The target is an SCP2 domain-containing protein from Pseudomonadota.

Target sequence: MSLHPELAEHIEQAFPGRLAAPPQVAQDALTLILDNGVMLTVHYAAEDAYSLRWRTGLGPDAAEMGIDTAPTHPELATAPNHLHLDDGRVVPDPVTRVGANAAANLAALVEALLHDPLMKDKTA

Starting binder sequence: SRKLSKKEKAELKKLFEKILASYKKQMEEEKEKNGGKPLPEDSPAYKRLEGGMVSAWLSYRRLMAQ

In silico complex, binder last:
């Protein structure tokens, strides 16, 4: 199943006027630029195998964070999915759920990023 | 054809586990160079090693979906 074109269409429909540019769909990736300057790179291999990384802006001082399902942190309450914070900590994922469809997870992430790209209110 | 055999899936799992172990070993070596502290997320070593583990995971999952 090719997820990225369908995800791009879904996000355009769900967040009208909130994208700074049309979604960029490549063979293995989807890039979204939000109207608050967040650049989000989306990689789906399957509905439960994904990497969602973002930068808070375009400059060299932008924070980088991400959510992925790699089995690298099995001790976390939300394993396999986990959140990489901008300070290097890895914490339970407060946004996506393994088992939810890709469109629902991505929409939940875009909404969270439009609200607070550093997710400080979700990771206290 | 399009489906991997049980044997082929088992071999791919072994390969992925070997790759992951290699990245984890390299991450531990880099942490030792950093005084035992976690690497900064913006450092080239962190980006290479963490990105490599995630990339290997996605490639593995794409192959397993066949």
């Amino acid at each position: 199943m090719s997820l990225h074109p369908e995800l791009a269409e879904h996000i355009e429909q769900a967040f009208p006027g909130r994208l700074a540019a049309p979604p960029q769909v490549a063979q293995d990736a989807l890039t979204l630029i939000l109207d608050n300057g967040v650049m989000l790179t989306v990689h789906y291999a399957a509905e439960d195998a994904y990497s969602l990384r973002w930068r808070t802006g375009l400059g060299p001082d932008a924070a980088e964070m991400g959510i992925d399902t790699a089995p690298t942190h099995p001790e976390l309450a939300t394993a396999p999915n986990h959140l990489h914070l901008d300070d290097g900590r890895v914490v339970p994922d407060p946004v996506t759920r393994v088992g939810a469809n890709a469109a629902a997870n991505l929409a939940a992430l875009v909404e969270a990023l439009l609200h607070d790209p550093l997710m400080k209110d979700k990771t206290a | 054809s399009r489906k991997l055999s049980k044997k082929e899936k088992a071999e791919l799992k072994k390969l992925f586990e070997k790759i992951l172990a290699s990245y984890k070993k390299q991450m531990e070596e880099e942490k030792e160079k950093n005084g035992g502290k976690p690497l900064p997320e913006d450092s080239p070593a962190y980006k290479r090693l963490e990105g490599g583990m995630v990339s290997a995971w996605l490639s593995y999952r794409r192959l397993m979906a066949q």

All structures here, and all verdicts on whether an edit strengthens, weakens or maintains binding, are computed rather than measured.

## Design 1: E50A+R61D

Both edits fall in the binder's second helix. E50 lies against target H84 and hydrogen-bonds to it, close to the like charge of target D68, while R61 forms a salt bridge with target D48 and touches target A49.

The design is predicted to bind far worse, with no reliable placement on the target, and the parent sequence stays. An aspartate facing target D48 probably turns attraction into repulsion, though the loss of the binder's E50 may also contribute.

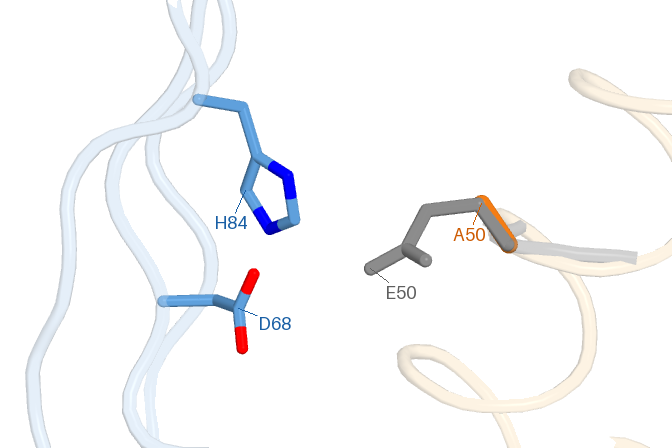
E50A near target D68 and H84, with the variant laid onto the parent's pose; the old side chain is gray, the new one orange and target residues blue. Throughout, dashed lines are the polar contacts of just the one model drawn; some don't hold up in repeat predictions, and the text doesn't count them.

## Design 2: R61H

Histidine replaces the binder arginine that pairs with target D48 and rests against target A49. Predicted binding is far weaker, no dependable complex emerges, and the edit is dropped. Histidine is shorter and mostly uncharged at neutral pH, so it probably cannot maintain the salt bridge.

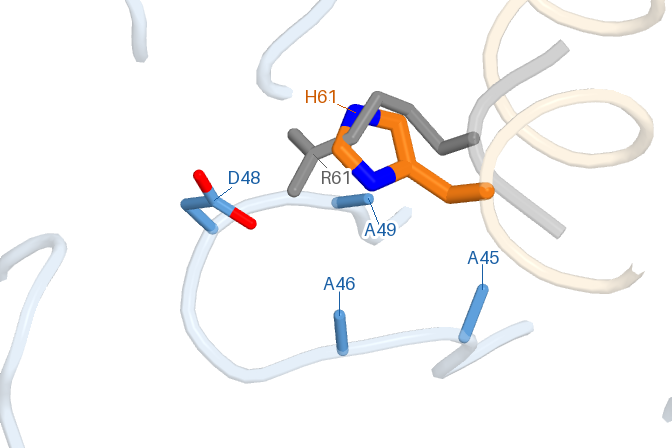
R61H beside target A45, A46, D48 and A49.

## Design 3: K47R

Binder K47, in the second helix, forms a salt bridge with target E64. With arginine in its place, predicted binding is about the same, and the parent sequence keeps lysine.

The arginine only grazes target E64, and binder E50 loses its hydrogen bond to target H84. Neither of the original interactions seems essential in this setting.

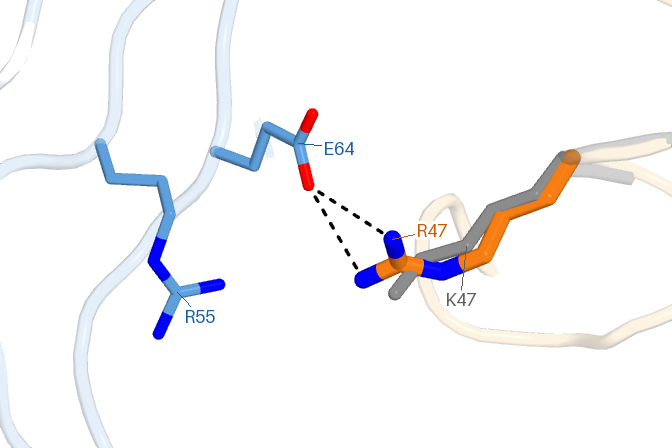
K47R with target R55 and E64.

## Design 4: V54L

This edit enlarges a second-helix valine that sits against target D68. It leaves predicted binding essentially unchanged and is not carried forward.

Leucine reaches target S51 as well as D68. Binder E50 is no longer close to target D68 but loses its hydrogen bond to target H84, and a hydrogen bond from binder W57 to target T69 also goes. These gains and losses may cancel.

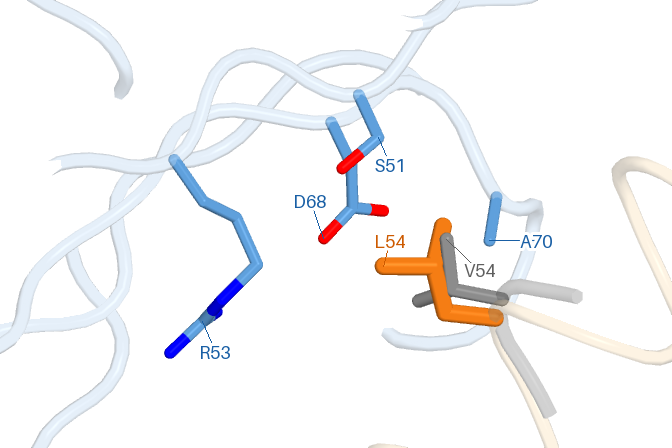
V54L among target S51, R53, D68 and A70.

## Design 5: R61W+R62Y

Aromatic residues replace neighboring arginines near the end of the binder's second helix. R61 pairs with target D48 and touches target A49, while R62 lies against target D28 and A45.

Together the edits are predicted to diminish binding sharply, leaving the binder without a clear position, and neither is kept. Swapping positive charges for bulky rings beside the target's aspartates is a plausible cause, but each edit's share is unknown.

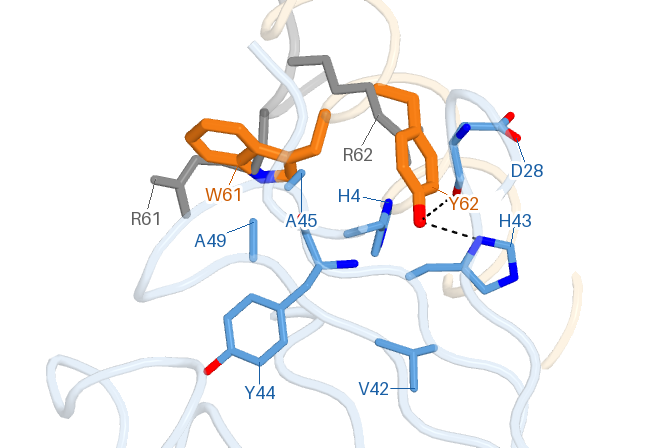
R61W+R62Y with target H4, D28, V42, H43, Y44, A45 and A49.

## Design 6: E41R+L58W

E41, in the loop between the binder's helices, touches target E64 and D86. Binder L58, in the second helix, rests against target H43 and Y50.

This design is predicted to bind much worse and is set aside. Its placement is too uncertain to read contacts from. Tryptophan may be too large for the space leucine fills, or arginine may suit the loop site poorly, and the pair cannot distinguish these explanations.

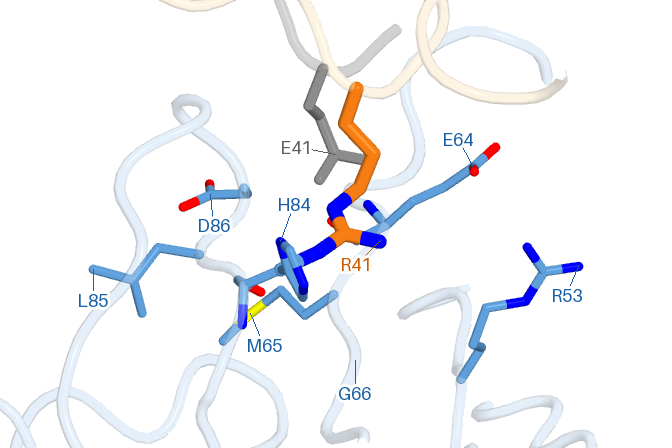
E41R near target R53, E64, M65, G66, H84, L85 and D86.

## Design 7: F16L+E50L

Leucine replaces both F16, which touches target P71 from the binder's first helix, and E50, which hydrogen-bonds to target H84 near target D68.

Predicted binding is much weaker, with no well-defined complex, so the parent sequence stands. Any relief of repulsion from target D68 is apparently outweighed. The cost could come from losing an aromatic ring against proline, a polar partner for histidine, or both.

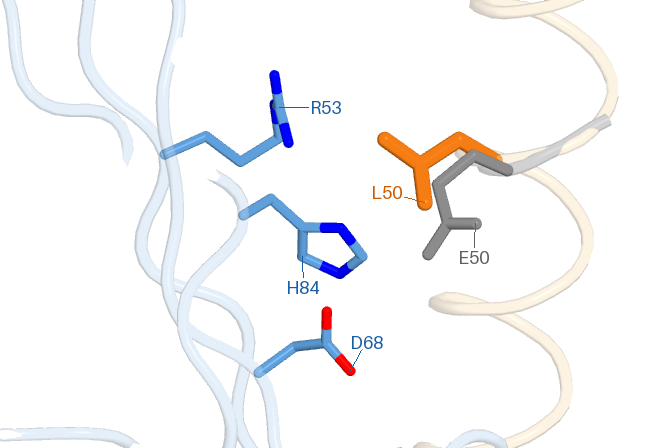
E50L with target R53, D68 and H84, the variant superimposed on the parent's pose.

## Design 8: E50D+R61M

E50D shortens the binder's acidic contact with target H84, near target D68. R61M puts a neutral chain where arginine meets target D48 and A49.

The pair is predicted to diminish binding greatly and is discarded. No trustworthy bound structure results. Methionine is long and flexible but cannot form a salt bridge, which fits a need for positive charge at binder position 61, although the shorter acid may matter too.

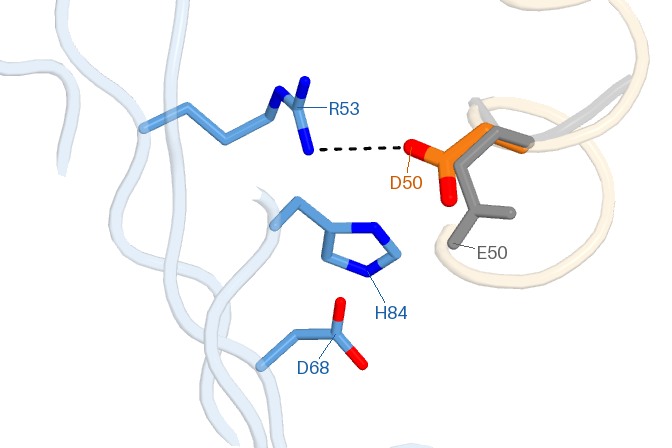
E50D beside target R53, D68 and H84.

## Design 9: L58E

Glutamate replaces the second-helix leucine that lies against target H43 and Y50. The binder is predicted to bind far worse and cannot be placed with confidence, so leucine stays. The likely reason is that a partly buried carboxylate gives up water while also sacrificing leucine's nonpolar contact.

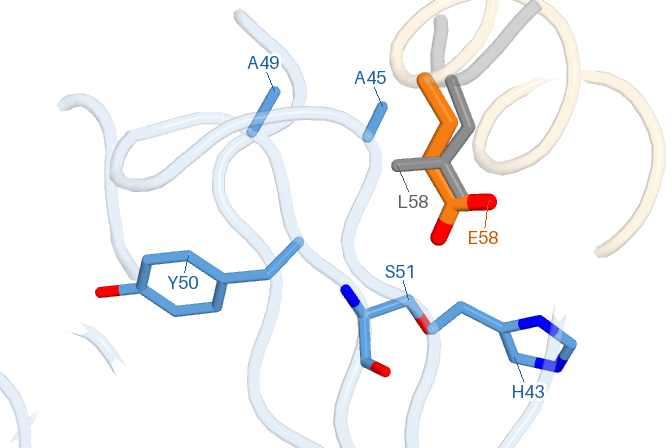
L58E with target H43, A45, A49, Y50 and S51, the variant overlaid on the parent's pose.

## Design 10: V54A

Here the binder valine against target D68 becomes alanine. Predicted binding is far weaker, the bound arrangement is uncertain, and the edit is not kept. Since leucine is tolerated at this position, it probably needs a minimum of side-chain bulk, which a methyl group does not supply.

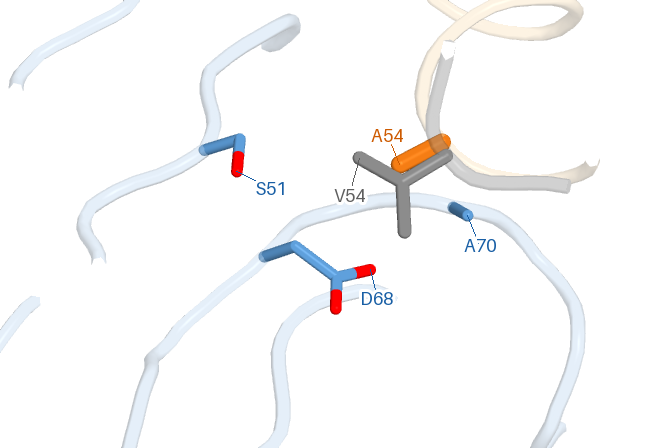
V54A near target S51, D68 and A70.

## Design 11: E41F+R61K

Phenylalanine replaces the loop glutamate that touches target E64 and D86, and lysine replaces the arginine at target D48 and A49. The design is predicted to bind far better and becomes the parent sequence.

Binder F41 nestles against target R53, E64, M65, H84 and D86, and its backbone hydrogen-bonds to the backbone of D86. Binder K61 preserves both the salt bridge to target D48 and the contact with target A49. In the binder's first helix, L20 now meets target P71 and T72 and Y23 meets T72, while binder W57 loses touch with target A49.

The contacts suggest a benefit from exchanging an acid among acids for a broad nonpolar ring. Neither edit is tested alone, however, so the gain belongs to the pair.

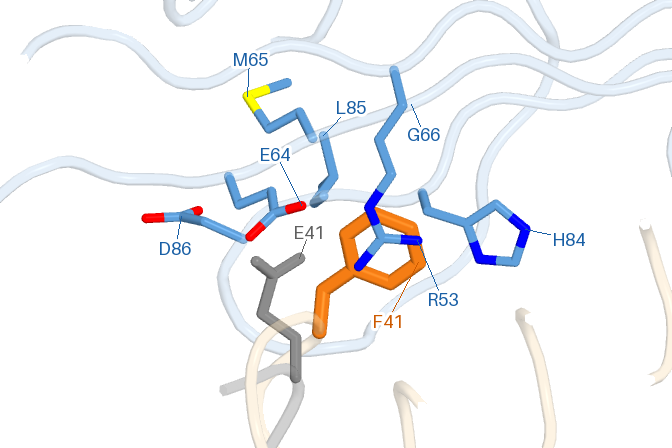
E41F among target R53, E64, M65, G66, H84, L85 and D86.

## Design 12: D42A

The next residue in the binder's loop, D42, lies against target E64. Changing it to alanine is predicted to boost binding, and the edit joins the parent sequence. Alanine still touches target E64, so the likely benefit is keeping that contact without bringing negative charges together.

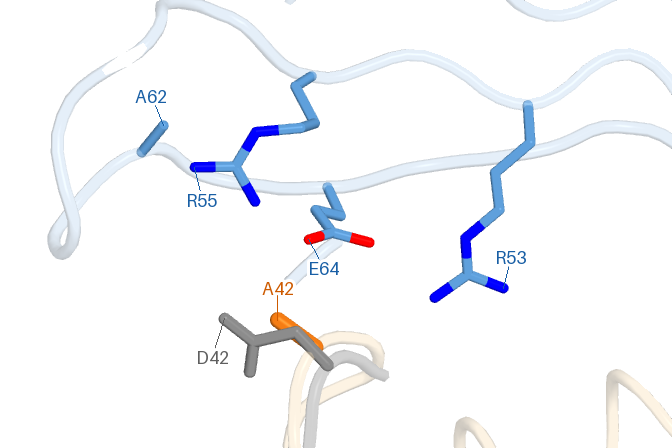
D42A with target R53, R55, A62 and E64.

## Design 13: G52E

G52 sits in the binder's second helix and makes no consistent contact with the target. With glutamate there, predicted binding is stronger, and this design becomes the parent sequence.

The glutamate has no lasting target partner either, though binder P38 gains a contact with target R89. The contacts do not clearly explain the result. Glycine favors helices poorly, so replacing it may steady the helix that carries much of the interface.

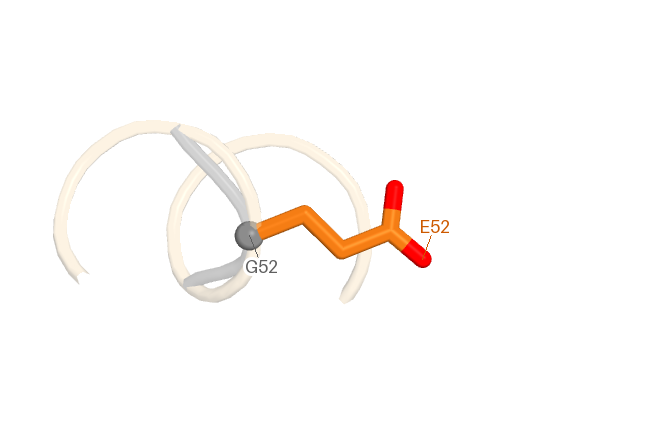
G52E, with no target residue close enough to be drawn.

## Design 14: K24Q

Glutamine replaces a first-helix lysine that rests against target T72. The design is predicted to bind about as well as the parent sequence, which is retained. Binder Q24 hydrogen-bonds to the backbone of target T72, apparently an even trade that suggests the positive charge is dispensable here.

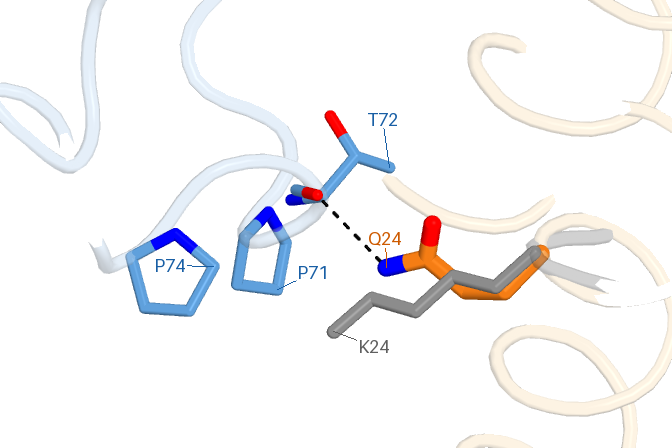
K24Q beside target P71, T72 and P74.

## Design 15: L20V+A42I

Binder L20 touches target P71 and T72 from the first helix, and binder A42 touches target E64 from the loop. Giving both positions beta-branched side chains is predicted to diminish binding severely, and neither edit is kept.

Neither new residue holds a steady contact. Binder F16 also loses target P71, binder Y23 loses target T72, and binder P38 loses target G88. Valine may be too short to hold the first helix against the target, or isoleucine may displace the loop, but their effects cannot be separated.

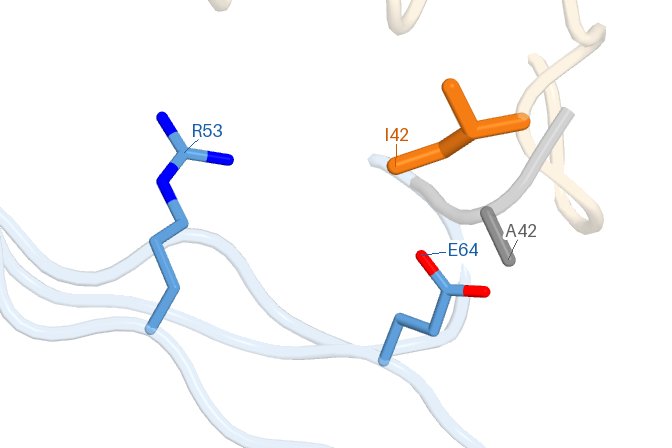
A42I near target R53 and E64.

## Design 16: R62K

In the parent sequence, R62 lies against target A45 near the end of the second helix. Lysine makes little difference to predicted binding, so arginine stays.

Binder K62 keeps the contact with target A45 and adds a salt bridge to target D28. The added attraction may be offset by the cost of stripping water from the charges and restraining a flexible side chain.

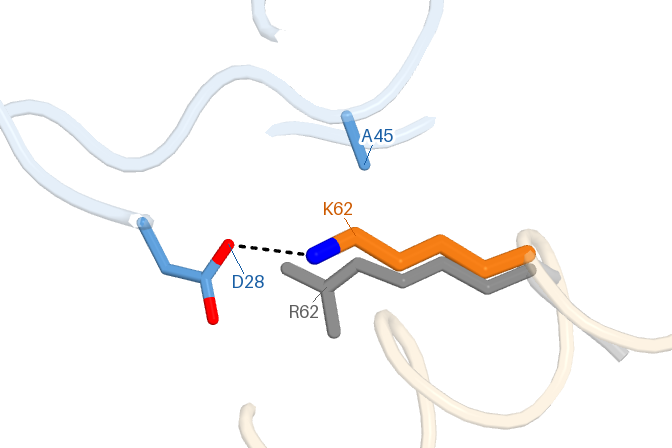
R62K with target D28 and A45.

## Design 17: L39Y+E50K

L39, in the binder's loop, only brushes target D87 and G88. E50K reverses the charge of the residue that hydrogen-bonds to target H84 near target D68. Predicted binding is far weaker, and the parent sequence is unchanged.

Binder K50 nevertheless forms a salt bridge with target D68 and keeps its contacts with target H84. Binder Y39 skims target E64, G88 and R89, while binder F16, Y23 and P38 lose target P71, T72 and R89, respectively. Either edit may shift the binder enough for these losses to outweigh an attractive local charge pair.

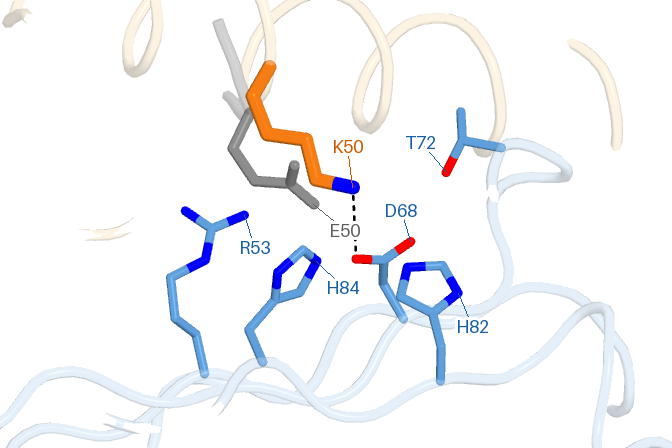
E50K among target R53, D68, T72, H82 and H84.

## Design 18: K47Q

This edit neutralizes the second-helix lysine that pairs with target E64. Predicted binding holds roughly level, and the edit is not adopted.

Glutamine hydrogen-bonds to target R53 instead. Binder F41 loses its backbone hydrogen bond to R53, and binder A42 and Y46 no longer lean on target E64 and H84, respectively. As with K47R, the salt bridge appears optional.

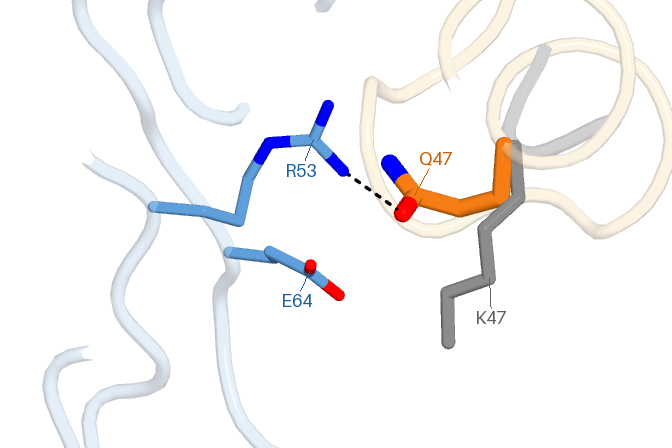
K47Q beside target R53 and E64.

## Design 19: P38D+F41Y

Both edits are in the binder's loop. P38 rests against target G88 and R89, while F41 contacts target R53, E64, M65, H84 and D86, with backbone hydrogen bonds to R53 and D86. The design is predicted to bind far worse and is not carried forward.

Binder Y41 lies against target D87 and G88, away from the phenylalanine's site. Binder L39 gains target R89, but binder F16 loses target P71, and binder L20 and Y23 lose target T72. The added hydroxyl may not fit the original site, or replacing a rigid proline with an acid may reshape the loop.

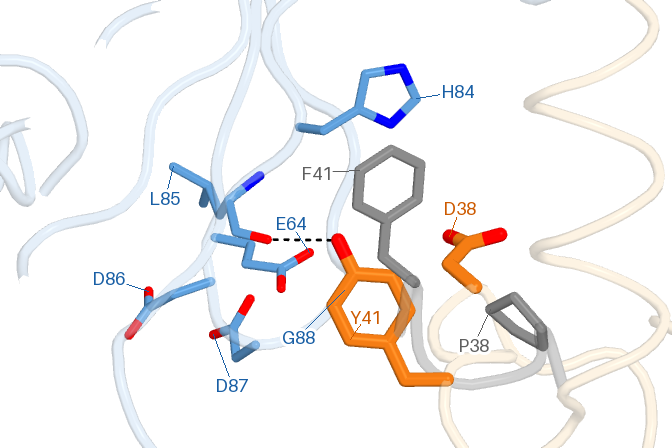
P38D+F41Y with target E64, H84, L85, D86, D87 and G88, the old binder laid onto the new pose.

## The best design and what the target wants

Design 13 is the best overall. It carries E41F+D42A+G52E+R61K, has a confidently modelled interface, and is predicted to bind far better than the starting binder.

Final binder sequence: SRKLSKKEKAELKKLFEKILASYKKQMEEEKEKNGGKPLPFASPAYKRLEGEMVSAWLSYKRLMAQ

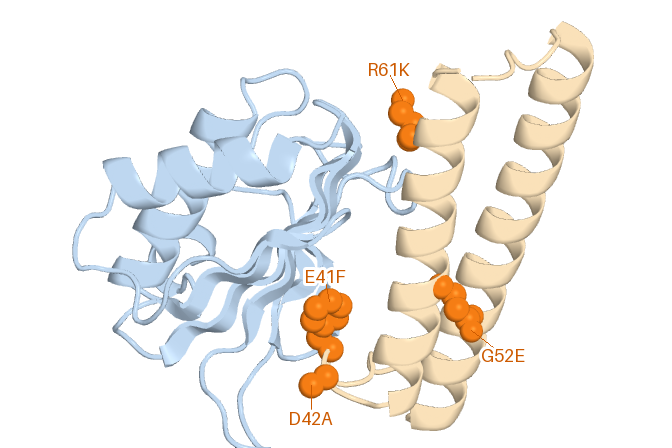
The whole final complex, with the target pale blue, the binder pale orange and side chains that differ from the start as orange spheres.

Along the binder's second helix, the predictions favor lysine or arginine at 61 facing target D48, leucine at 58 against target H43, A49 and Y50, and valine or leucine at 54. Glutamate is preferred to glycine at binder position 52, possibly for helix stability. Binder E50 is worth keeping despite nearby target D68, although its replacements are only tested alongside other edits. Binder Y46, M53 and W57 also contact the target, but their preferences are untested.

In the binder's loop, the favored arrangement is phenylalanine at 41, on the patch around target R53, M65 and H84, with small, neutral alanine at 42 and proline retained at 38. In its first helix, F16, L20 and Y23 cover target P71 and T72, and losing contact there repeatedly accompanies much weaker predicted binding. Binder positions 24, 47 and 62 accept the polar replacements tried.

The predictions argue against removing the binder's positive charge at 61, shrinking 54 to alanine, or placing an acid at 42 or 58. Tryptophan at 58, arginine or tyrosine at 41, isoleucine at 42 and valine at 20 are suspect on the evidence of paired edits only. Overall, they favor keeping both helices and the loop seated together over adding another salt bridge.